# Side-chain swaps in a nanobody against an S1 domain

The target is the S1 motif domain of polyribonucleotide nucleotidyltransferase from Thermomicrobium roseum.

Target sequence: GEIFYGRVVTIIPSGAFVEILPGKDGFLHISEIAPERVRSVEDVLKVGQEINVMVIGVRPDGKINLSRK

Starting nanobody binder, numbered sequentially along the chain: QVQLVESGGGLVQAGGSLRLSCAASGFTSGYVIMAWFRRAPGKEREFVAAIALRYDITFYTDSVKGRFTISRDHAKNTVSLQMNSLRPEDTAVYYCAAQENRTFTEDPDEYDYWGQGTRVTVSA

Structure prediction before any mutation:
């Protein structure tokens, strides 16, 4: 539930990796970018962009899930 | 200066296996995406597989899913392509490529660094 100012560092078709702390990245799934439907990650995010994200969970493998809704 | 060197190509019978390797050096960031492309005679370069090195996230073209596995060796800074159940249509020159643009793409024109290629021939 914690909110971070993160920086978009890698974009793939299903979402973006966002650096939330030095050396710590989370994944922002395309469905979590906005309340409305997003057709392409690149339409709404760019590498280097700083965004506010909330941690919504941590997967069993340690991956951090993020949301911008 | 980024350098990519492929190895492991050769002649193999259909149904066989080969493992390609790409030794990489000279990257300035940890956000590298490395890919394998191939070019069959008379055709354009075709995306085969990619790996985002920081996350070990992999991508495959549909025709190789379940048969090819891309992986990396953290200790040697190499990327490998394990090719199983090879078919004659897999015959091509295979190229290792890399980009530091941090956006995954299958477009070869978006990759900045290329190896010289390694030939794979799959006989019937």
């Amino acid at each position: 539930g914690e909110i971070f100012y993160g920086r978009v560092v890698t974009i793939i078709p299903s979402g973006a990796f966002v650096e939330i702390l030095p050396g710590k990245d989370g994944f922002l799934h395309i469905s979590e970018i906005a309340p409305e439907r997003v057709r392409s990650v690149e339409d709404v995010l760019k590498v280097g962009q700083e965004i506010n994200v909330m941690v919504i969970g941590v997967r069993p493998d340690g991956k951090i899930n993020l949301s911008r809704k | 200066q980024v350098q990519l060197v492929e190895s492991g190509g050769g002649l193999v019978q259909a149904g066989g296996s080969l493992r390609l390797s790409c030794a990489a050096s000279g990257f300035t960031s940890g956000y590298v995406i490395m890919a394998w492309f191939r070019r069959a005679p008379g055709k354009e370069r075709e995306f085969v597989a990619a790996i985002a090195l920081r996350y070990d996230i992999t991508f495959y073209t549909d025709s190789v899913k379940g048969r090819f596995t891309i992986s990396r060796d953290h200790a040697k800074n190499t990327v490998s392509l394990q090719m199983n159940s090879l078919r004659p249509e897999d015959t091509a020159v295979y190229y290792c490529a890399a980009q530091e643009n941090r956006t995954f793409t299958e477009d070869p024109d978006e990759y900045d660094y290329w190896g010289q290629g390694t030939r794979v021939t799959v006989s019937a």

All structures and outcomes here are computed predictions about the interface, not measurements.

## Trial 1

The binder swaps are tyrosine 55 to isoleucine and threonine 103 to asparagine. In CDR2, Tyr55 touches target Thr10 and Phe17 and hydrogen-bonds to Asp25; in CDR3, Thr103 touches target Ile11 and Glu42. How does predicted affinity change?

It falls, so the starting sequence remains the working design. No reliable binding pose emerges, and either swap could be responsible.

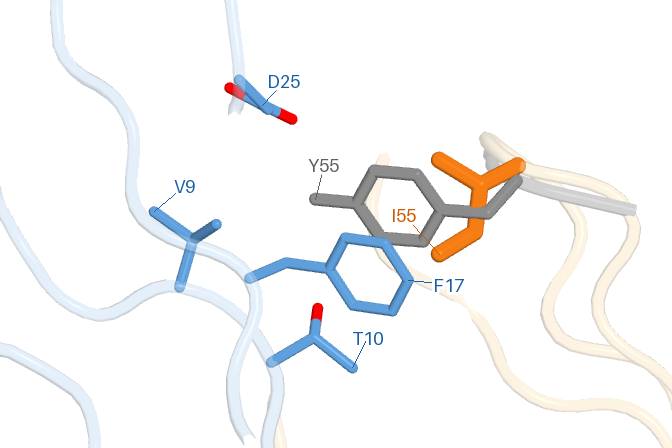
Tyrosine 55 (gray) to isoleucine (orange), overlaid on the earlier pose, with target Thr10, Phe17 and Asp25 (blue). Only one of the repeated predictions is pictured each time, with dashes for its possible hydrogen bonds; the description keeps to bonds found in a majority of the models.

## Trial 2

Binder Ile57 in CDR2 touches target Phe17. Binder Arg102 in CDR3 touches target Val9 and Val47, lies near Arg7 and shares a backbone hydrogen bond with Ile11. Is isoleucine 57 to phenylalanine with arginine 102 to glycine an improvement or a regression?

It is a large predicted improvement, and both swaps are kept. Phe57 spans target Ile12, Phe17 and Phe27, while Gly102 retains the backbone bond. Binder Tyr31 gains a hydrogen bond to target Asp25, and binder Ile33 meets target Thr10. Broader nonpolar packing and relief of charge repulsion may both contribute.

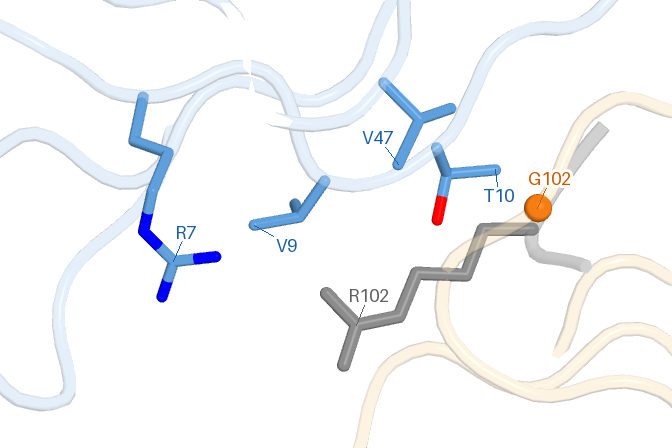
Arginine 102 to glycine, with target Arg7, Val9 and Val47.

## Trial 3

Binder Tyr55 now touches target Phe17 and Lys63 and hydrogen-bonds to the Asp25 side chain and the Asp25 and Gly26 backbone. Binder Asn101 in CDR3 grazes target Val9 and Val47. How do tyrosine 55 to phenylalanine and asparagine 101 to glutamine affect the favorability of binding?

Computed favorability goes down, and neither is kept. The binder shifts: Phe55 rests against target Val9, Thr10, Phe17 and Asp25, and Gln101 only brushes target Val47. Losing the tyrosine's hydrogen bonds may be part of the cost.

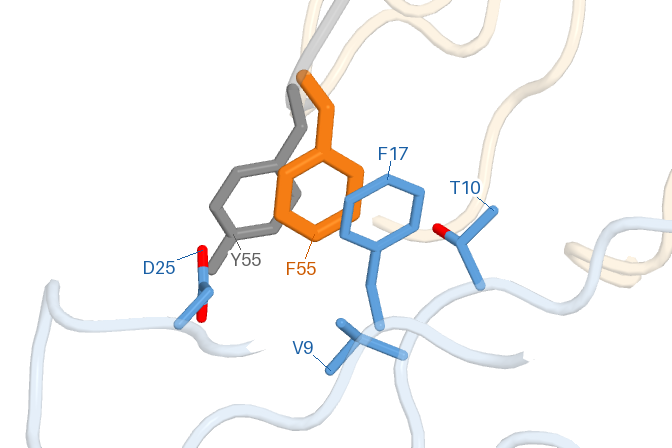
Tyrosine 55 to phenylalanine, the old binder overlaid on the new pose, with target Val9, Thr10, Phe17 and Asp25.

## Trial 4

Binder Gln99 in CDR3 makes no lasting contact with the target. What is glutamine 99 to leucine likely to do to binding?

It is predicted to enhance it, and Leu99 joins the working design. Leucine makes no lasting contact either, so the contacts leave this gain unexplained.

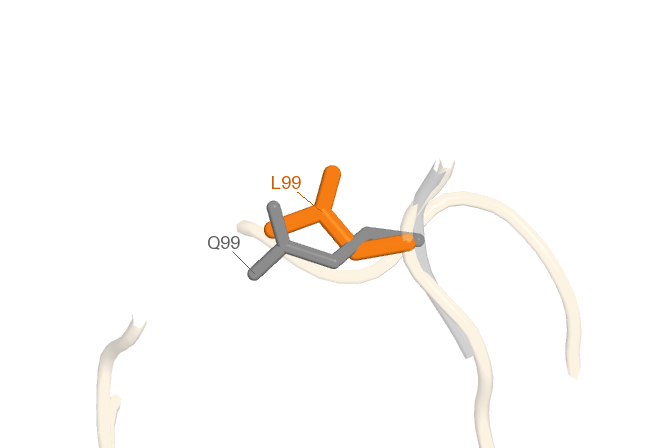
Glutamine 99 to leucine, with no target residue close enough to draw.

## Trial 5

Binder Tyr31 in CDR1 touches target Val9 and hydrogen-bonds to Asp25; binder Phe59 in CDR2 covers target Ile12 and Pro13. Do tyrosine 31 to arginine and phenylalanine 59 to methionine give a better, worse or equivalent binder?

The prediction is a far worse binder, and both are dropped. Arg31 forms salt bridges with target Glu19 and Asp25 but approaches the positive Arg7. Met59 loses target Ile12, and binder Tyr55 loses target Gly26. Repulsion and reduced packing may outweigh the new bridges.

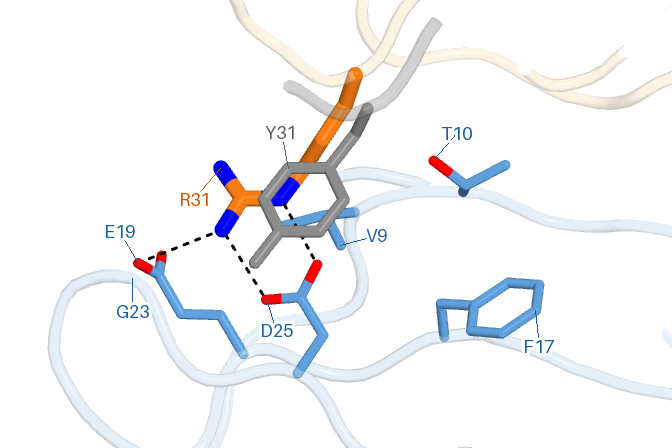
Tyrosine 31 to arginine, with target Val9, Glu19 and Asp25.

## Trial 6

Binder Tyr55 lies against target Phe17, Phe27 and Lys63 while hydrogen-bonding to Asp25 and Gly26. How does predicted affinity respond to tyrosine 55 to histidine?

It falls sharply, so tyrosine stays. His55 keeps target Phe17 and a bond to Asp25, and its backbone bonds to target Lys63, but the bonds to the target backbone vanish. The smaller ring probably cannot fill the site as tyrosine does.

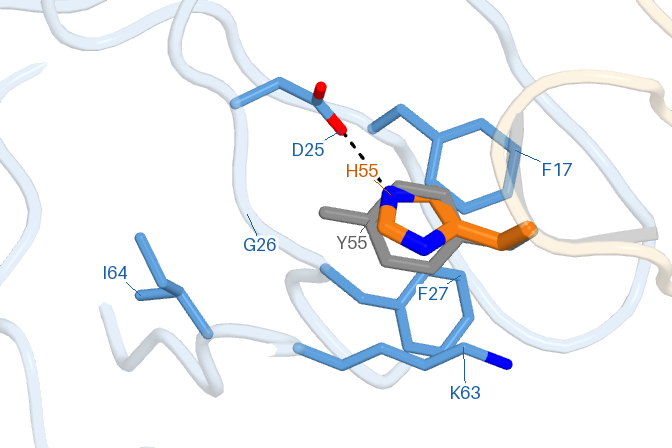
Tyrosine 55 to histidine, with target Phe17, Asp25, Gly26 and Lys63.

## Trial 7

Binder Gly30 in CDR1 has no consistent target contact, and binder Asn101 skims target Val9 and Val47. Is glycine 30 to proline with asparagine 101 to leucine an improvement or a regression?

It is a modelled improvement, and both enter the working design. Leu101 settles against target Val9, while Pro30 finds no steady partner. Leucine plausibly suits the nonpolar valine and proline may stiffen its loop, but their effects cannot be separated.

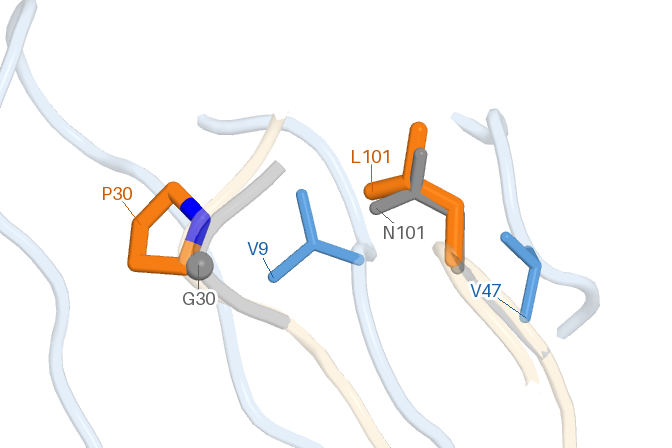
Asparagine 101 to leucine and glycine 30 to proline, with target Val9 and Val47.

## Trial 8

Binder Phe57 contacts target Ile12, Phe17 and Phe27. How does phenylalanine 57 to valine affect the favorability of binding?

Predicted favorability drops, and phenylalanine stays. Val57 reaches only target Ile12, apparently being too short to engage the two aromatic rings.

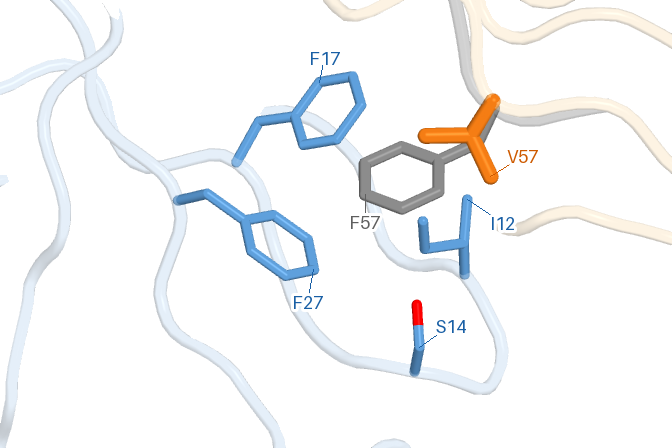
Phenylalanine 57 to valine, with target Ile12, Phe17 and Phe27.

## Trial 9

Binder Tyr55 bonds to target Asp25 and Gly26. Binder Phe104 in CDR3 touches target Ile12 and Pro13 and pairs backbones with Ile11. What are tyrosine 55 to histidine and phenylalanine 104 to tyrosine likely to do to binding?

They are expected to diminish it, and neither is kept. Tyr104 preserves the old contacts, whereas His55 again lacks the bonds to the target backbone. Given trial 6, histidine is the likelier cause.

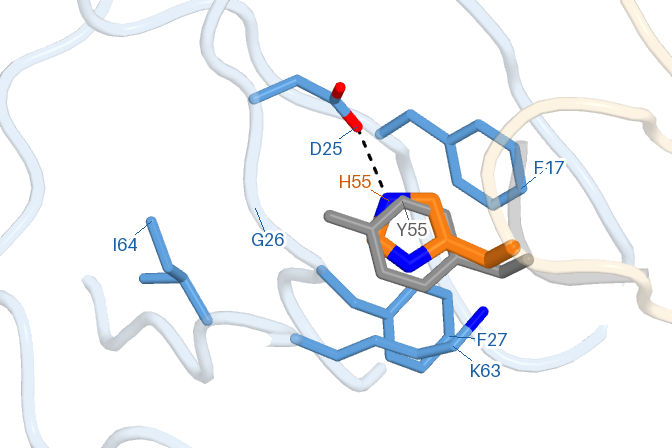
Tyrosine 55 to histidine, with target Phe17, Asp25, Gly26 and Lys63.

## Trial 10

Binder Tyr31 touches target Val9, Glu19 and Asp25; binder Phe104 meets target Ile11, Ile12 and Pro13. Do tyrosine 31 to arginine and phenylalanine 104 to tryptophan give a better, worse or equivalent binder?

The variant is computed to be far worse and is discarded. Its placement is uncertain, so repulsion from target Arg7 and crowding by tryptophan are only guesses.

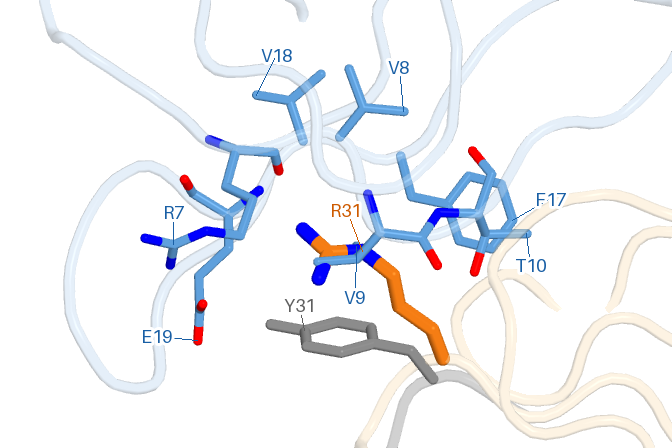
Tyrosine 31 to arginine, overlaid on the earlier pose, with target Arg7, Val9 and Glu19.

## Trial 11

Binder Tyr55 bonds to target Asp25 and Gly26, and binder Leu101 rests on target Val9. How does predicted affinity change with tyrosine 55 to phenylalanine and leucine 101 to arginine?

It falls steeply, and the working design stands. Phe55 touches target Phe17 and Asp25 without hydrogen bonds, and Arg101 merely grazes target Val9 and Val47. The missing hydroxyl and a charge beside nonpolar residues may both matter.

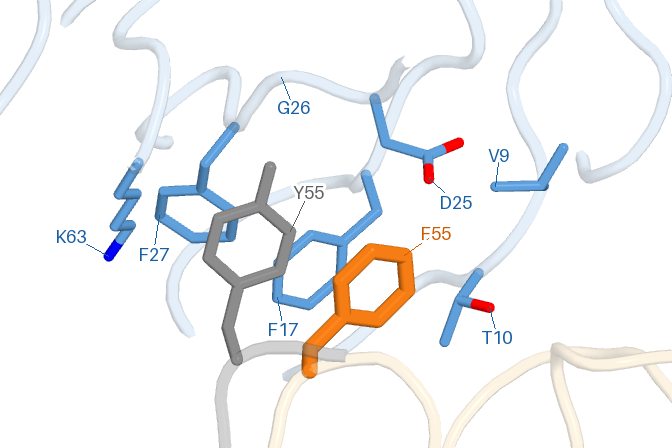
Tyrosine 55 to phenylalanine, with target Phe17, Asp25 and Gly26.

## Trial 12

Binder Gly102 pairs backbones with target Ile11, and binder Thr103 touches target Ile11 and Glu42. Is glycine 102 to isoleucine with threonine 103 to leucine an improvement or a regression?

It is a large predicted regression, and both are dropped. No dependable pose is found; added bulk might disrupt the backbone pairing.

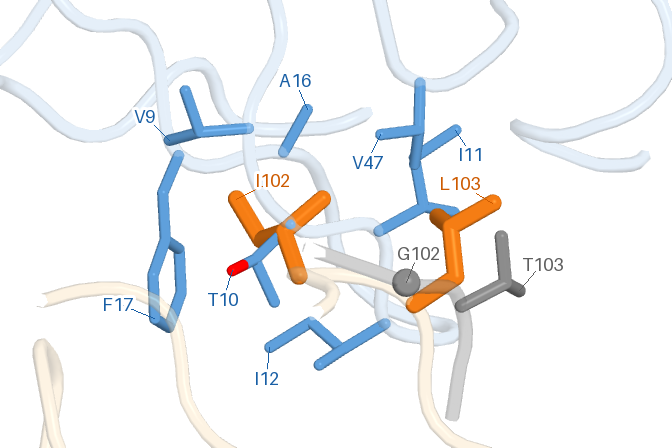
Glycine 102 to isoleucine and threonine 103 to leucine, overlaid on the earlier pose, with target Val9, Ile11 and Val47.

## Trial 13

Binder Phe59 covers target Ile12 and Pro13, and binder Gly102 bonds to target Ile11. How do phenylalanine 59 to isoleucine and glycine 102 to leucine affect the favorability of binding?

Computed favorability goes far down, and neither is kept. The new contacts are uncertain, but a branched side chain at 102 is again a suspect.

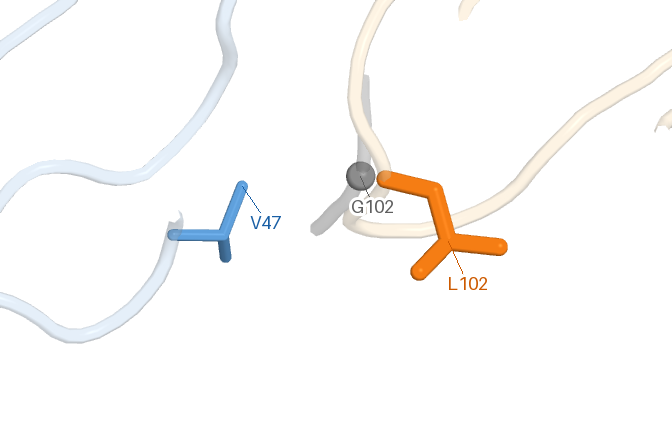
Glycine 102 to leucine, with target Val47.

## Trial 14

Binder Phe59 sits against target Ile12 and Pro13. What is phenylalanine 59 to tryptophan likely to do to binding?

It is predicted to weaken it, so phenylalanine stays. Trp59 keeps both partners, but binder Tyr55 loses its packing and hydrogen bond with target Gly26. The larger ring may nudge CDR2 out of place.

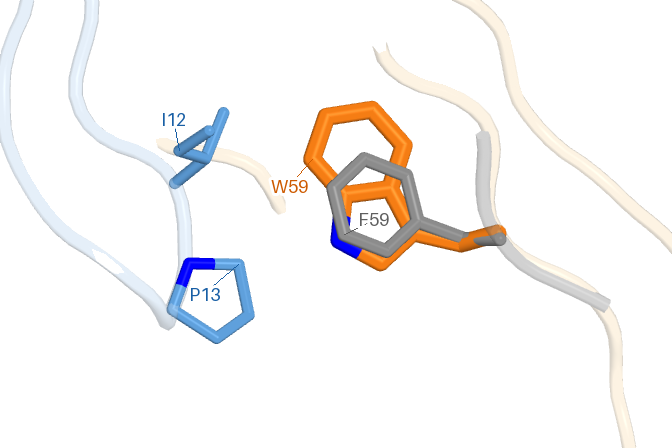
Phenylalanine 59 to tryptophan, with target Ile12 and Pro13.

## Trial 15

Binder Tyr55 contacts target Phe17, Asp25, Gly26, Phe27 and Lys63. Does tyrosine 55 to alanine give a better, worse or equivalent binder?

The modelled binder is far worse and is set aside. Ala55 retains only target Phe17, which binder Ala52 and Arg54 no longer touch. Removing both ring and hydroxyl probably costs CDR2 its anchor.

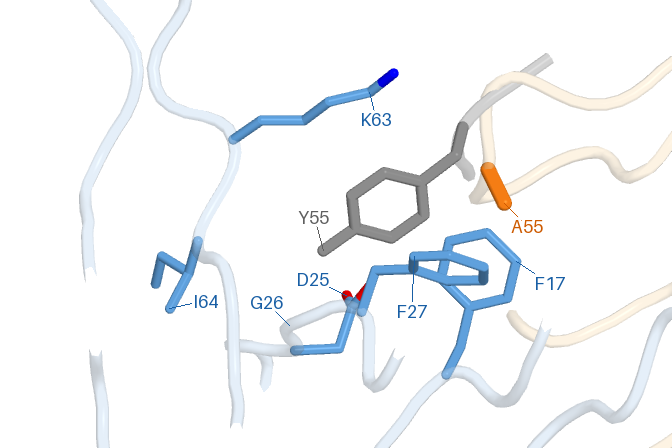
Tyrosine 55 to alanine, with target Phe17, Asp25, Gly26, Phe27 and Lys63.

## Trial 16

Binder Ala52 in CDR2 touches target Phe17, and binder Gly102 bonds to target Ile11. How does predicted affinity respond to alanine 52 to tyrosine and glycine 102 to leucine?

It falls greatly, and neither is kept. The binder cannot be placed with confidence. Both swaps enlarge small interface residues, so either might cause crowding.

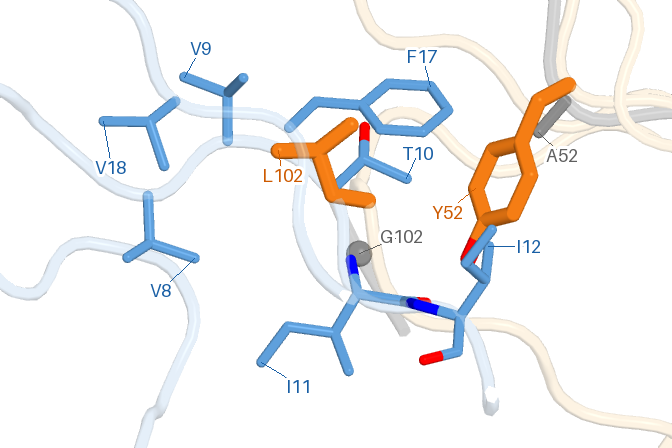
Alanine 52 to tyrosine and glycine 102 to leucine, overlaid on the earlier pose, with target Thr10, Ile11 and Phe17.

## Trial 17

Binder Tyr55 bonds to target Asp25 and Gly26, and binder Phe57 spans target Ile12, Phe17 and Phe27. Is tyrosine 55 to phenylalanine with phenylalanine 57 to leucine an improvement or a regression?

Neither: predicted binding is on par, and the working design stands. Phe55 touches target Thr10, Phe17 and Asp25 without hydrogen bonds, and Leu57 loses target Phe27. New hydrogen bonds from binder Tyr31, Arg54 and Thr103 to target Glu19, Gly23 and Glu42, respectively, may compensate, suggesting that the hydroxyl is not indispensable.

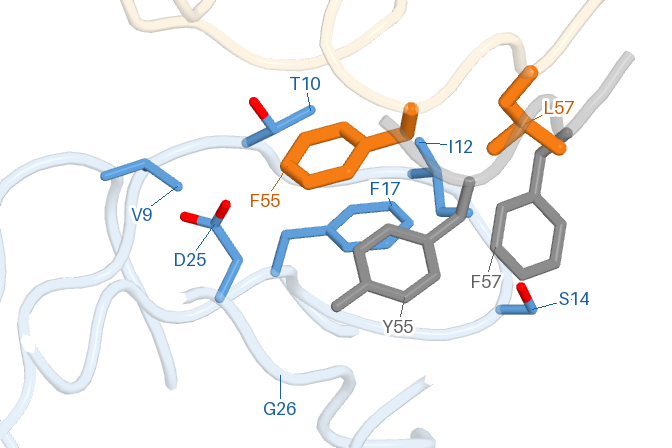
Tyrosine 55 to phenylalanine and phenylalanine 57 to leucine, with target Thr10, Ile12, Phe17 and Asp25.

## Trial 18

Binder Leu101 touches target Val9, and binder Thr103 touches target Ile11 and Glu42. How do leucine 101 to aspartate and threonine 103 to tyrosine affect the favorability of binding?

Predicted favorability drops sharply, and both are discarded. No trustworthy pose results; a charge beside the valine or bulk at 103 could be responsible.

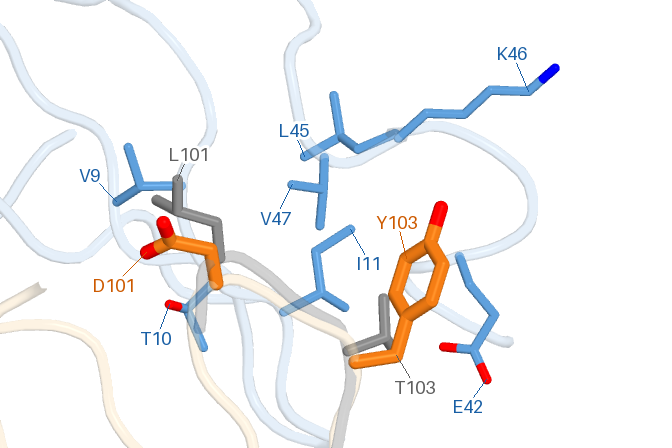
Leucine 101 to aspartate and threonine 103 to tyrosine, overlaid on the earlier pose, with target Val9, Ile11 and Glu42.

## Trial 19

Binder Phe57 covers target Ile12, Phe17 and Phe27, and binder Leu101 meets target Val9. What are phenylalanine 57 to valine and leucine 101 to tyrosine likely to do to binding?

They are expected to diminish it greatly, and neither is kept. Val57 only brushes target Ile12 and Phe17, and Tyr101 holds no stable contact. Loosening two nonpolar patches probably costs more than loosening one did in trial 8.

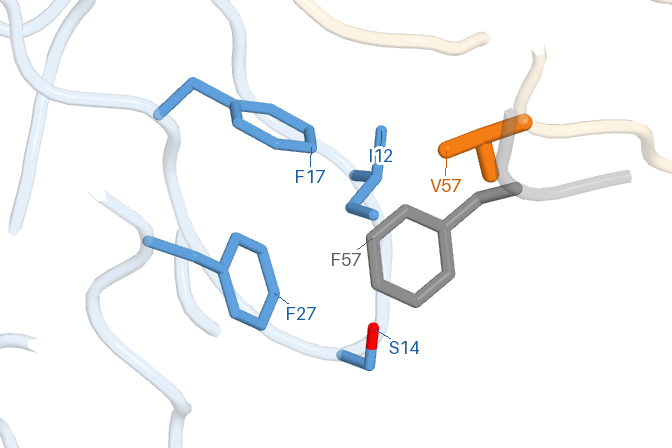
Phenylalanine 57 to valine, with target Ile12, Phe17 and Phe27.

## What this target wants from a binder

The best design is the working design from trial 7: QVQLVESGGGLVQAGGSLRLSCAASGFTSPYVIMAWFRRAPGKEREFVAAIALRYDFTFYTDSVKGRFTISRDHAKNTVSLQMNSLRPEDTAVYYCAALELGTFTEDPDEYDYWGQGTRVTVSA

It carries Pro30, Phe57, Leu99, Leu101 and Gly102 and is predicted to bind far better than the start, with moderate confidence in the modelled interface.

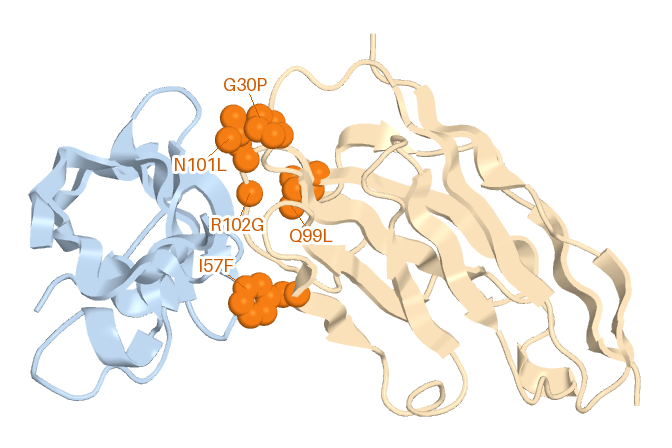
The final complex, with the target pale blue, the binder pale orange and the changed side chains as orange spheres.

In CDR2, the predictions favor aromatic side chains of particular sizes: Tyr55 to pack and hydrogen-bond at target Asp25 and Gly26, Phe57 to span target Ile12, Phe17 and Phe27, and Phe59 to cover target Ile12 and Pro13. Binder Tyr31 and Arg54 also engage target Asp25, through a hydrogen bond and a salt bridge respectively.

In CDR3, they favor backbone pairing with target Ile11 through Gly102 and Phe104, a compact Thr103 between them, and nonpolar Leu101 against target Val9. Binder Leu99 helps without an evident contact.

Single swaps argue against histidine or alanine at binder position 55, valine at 57 and tryptophan at 59. Less certainly, since the evidence comes from paired swaps, the predictions disfavor arginine at 31, charge at 101, large side chains at 102 and replacing Thr103.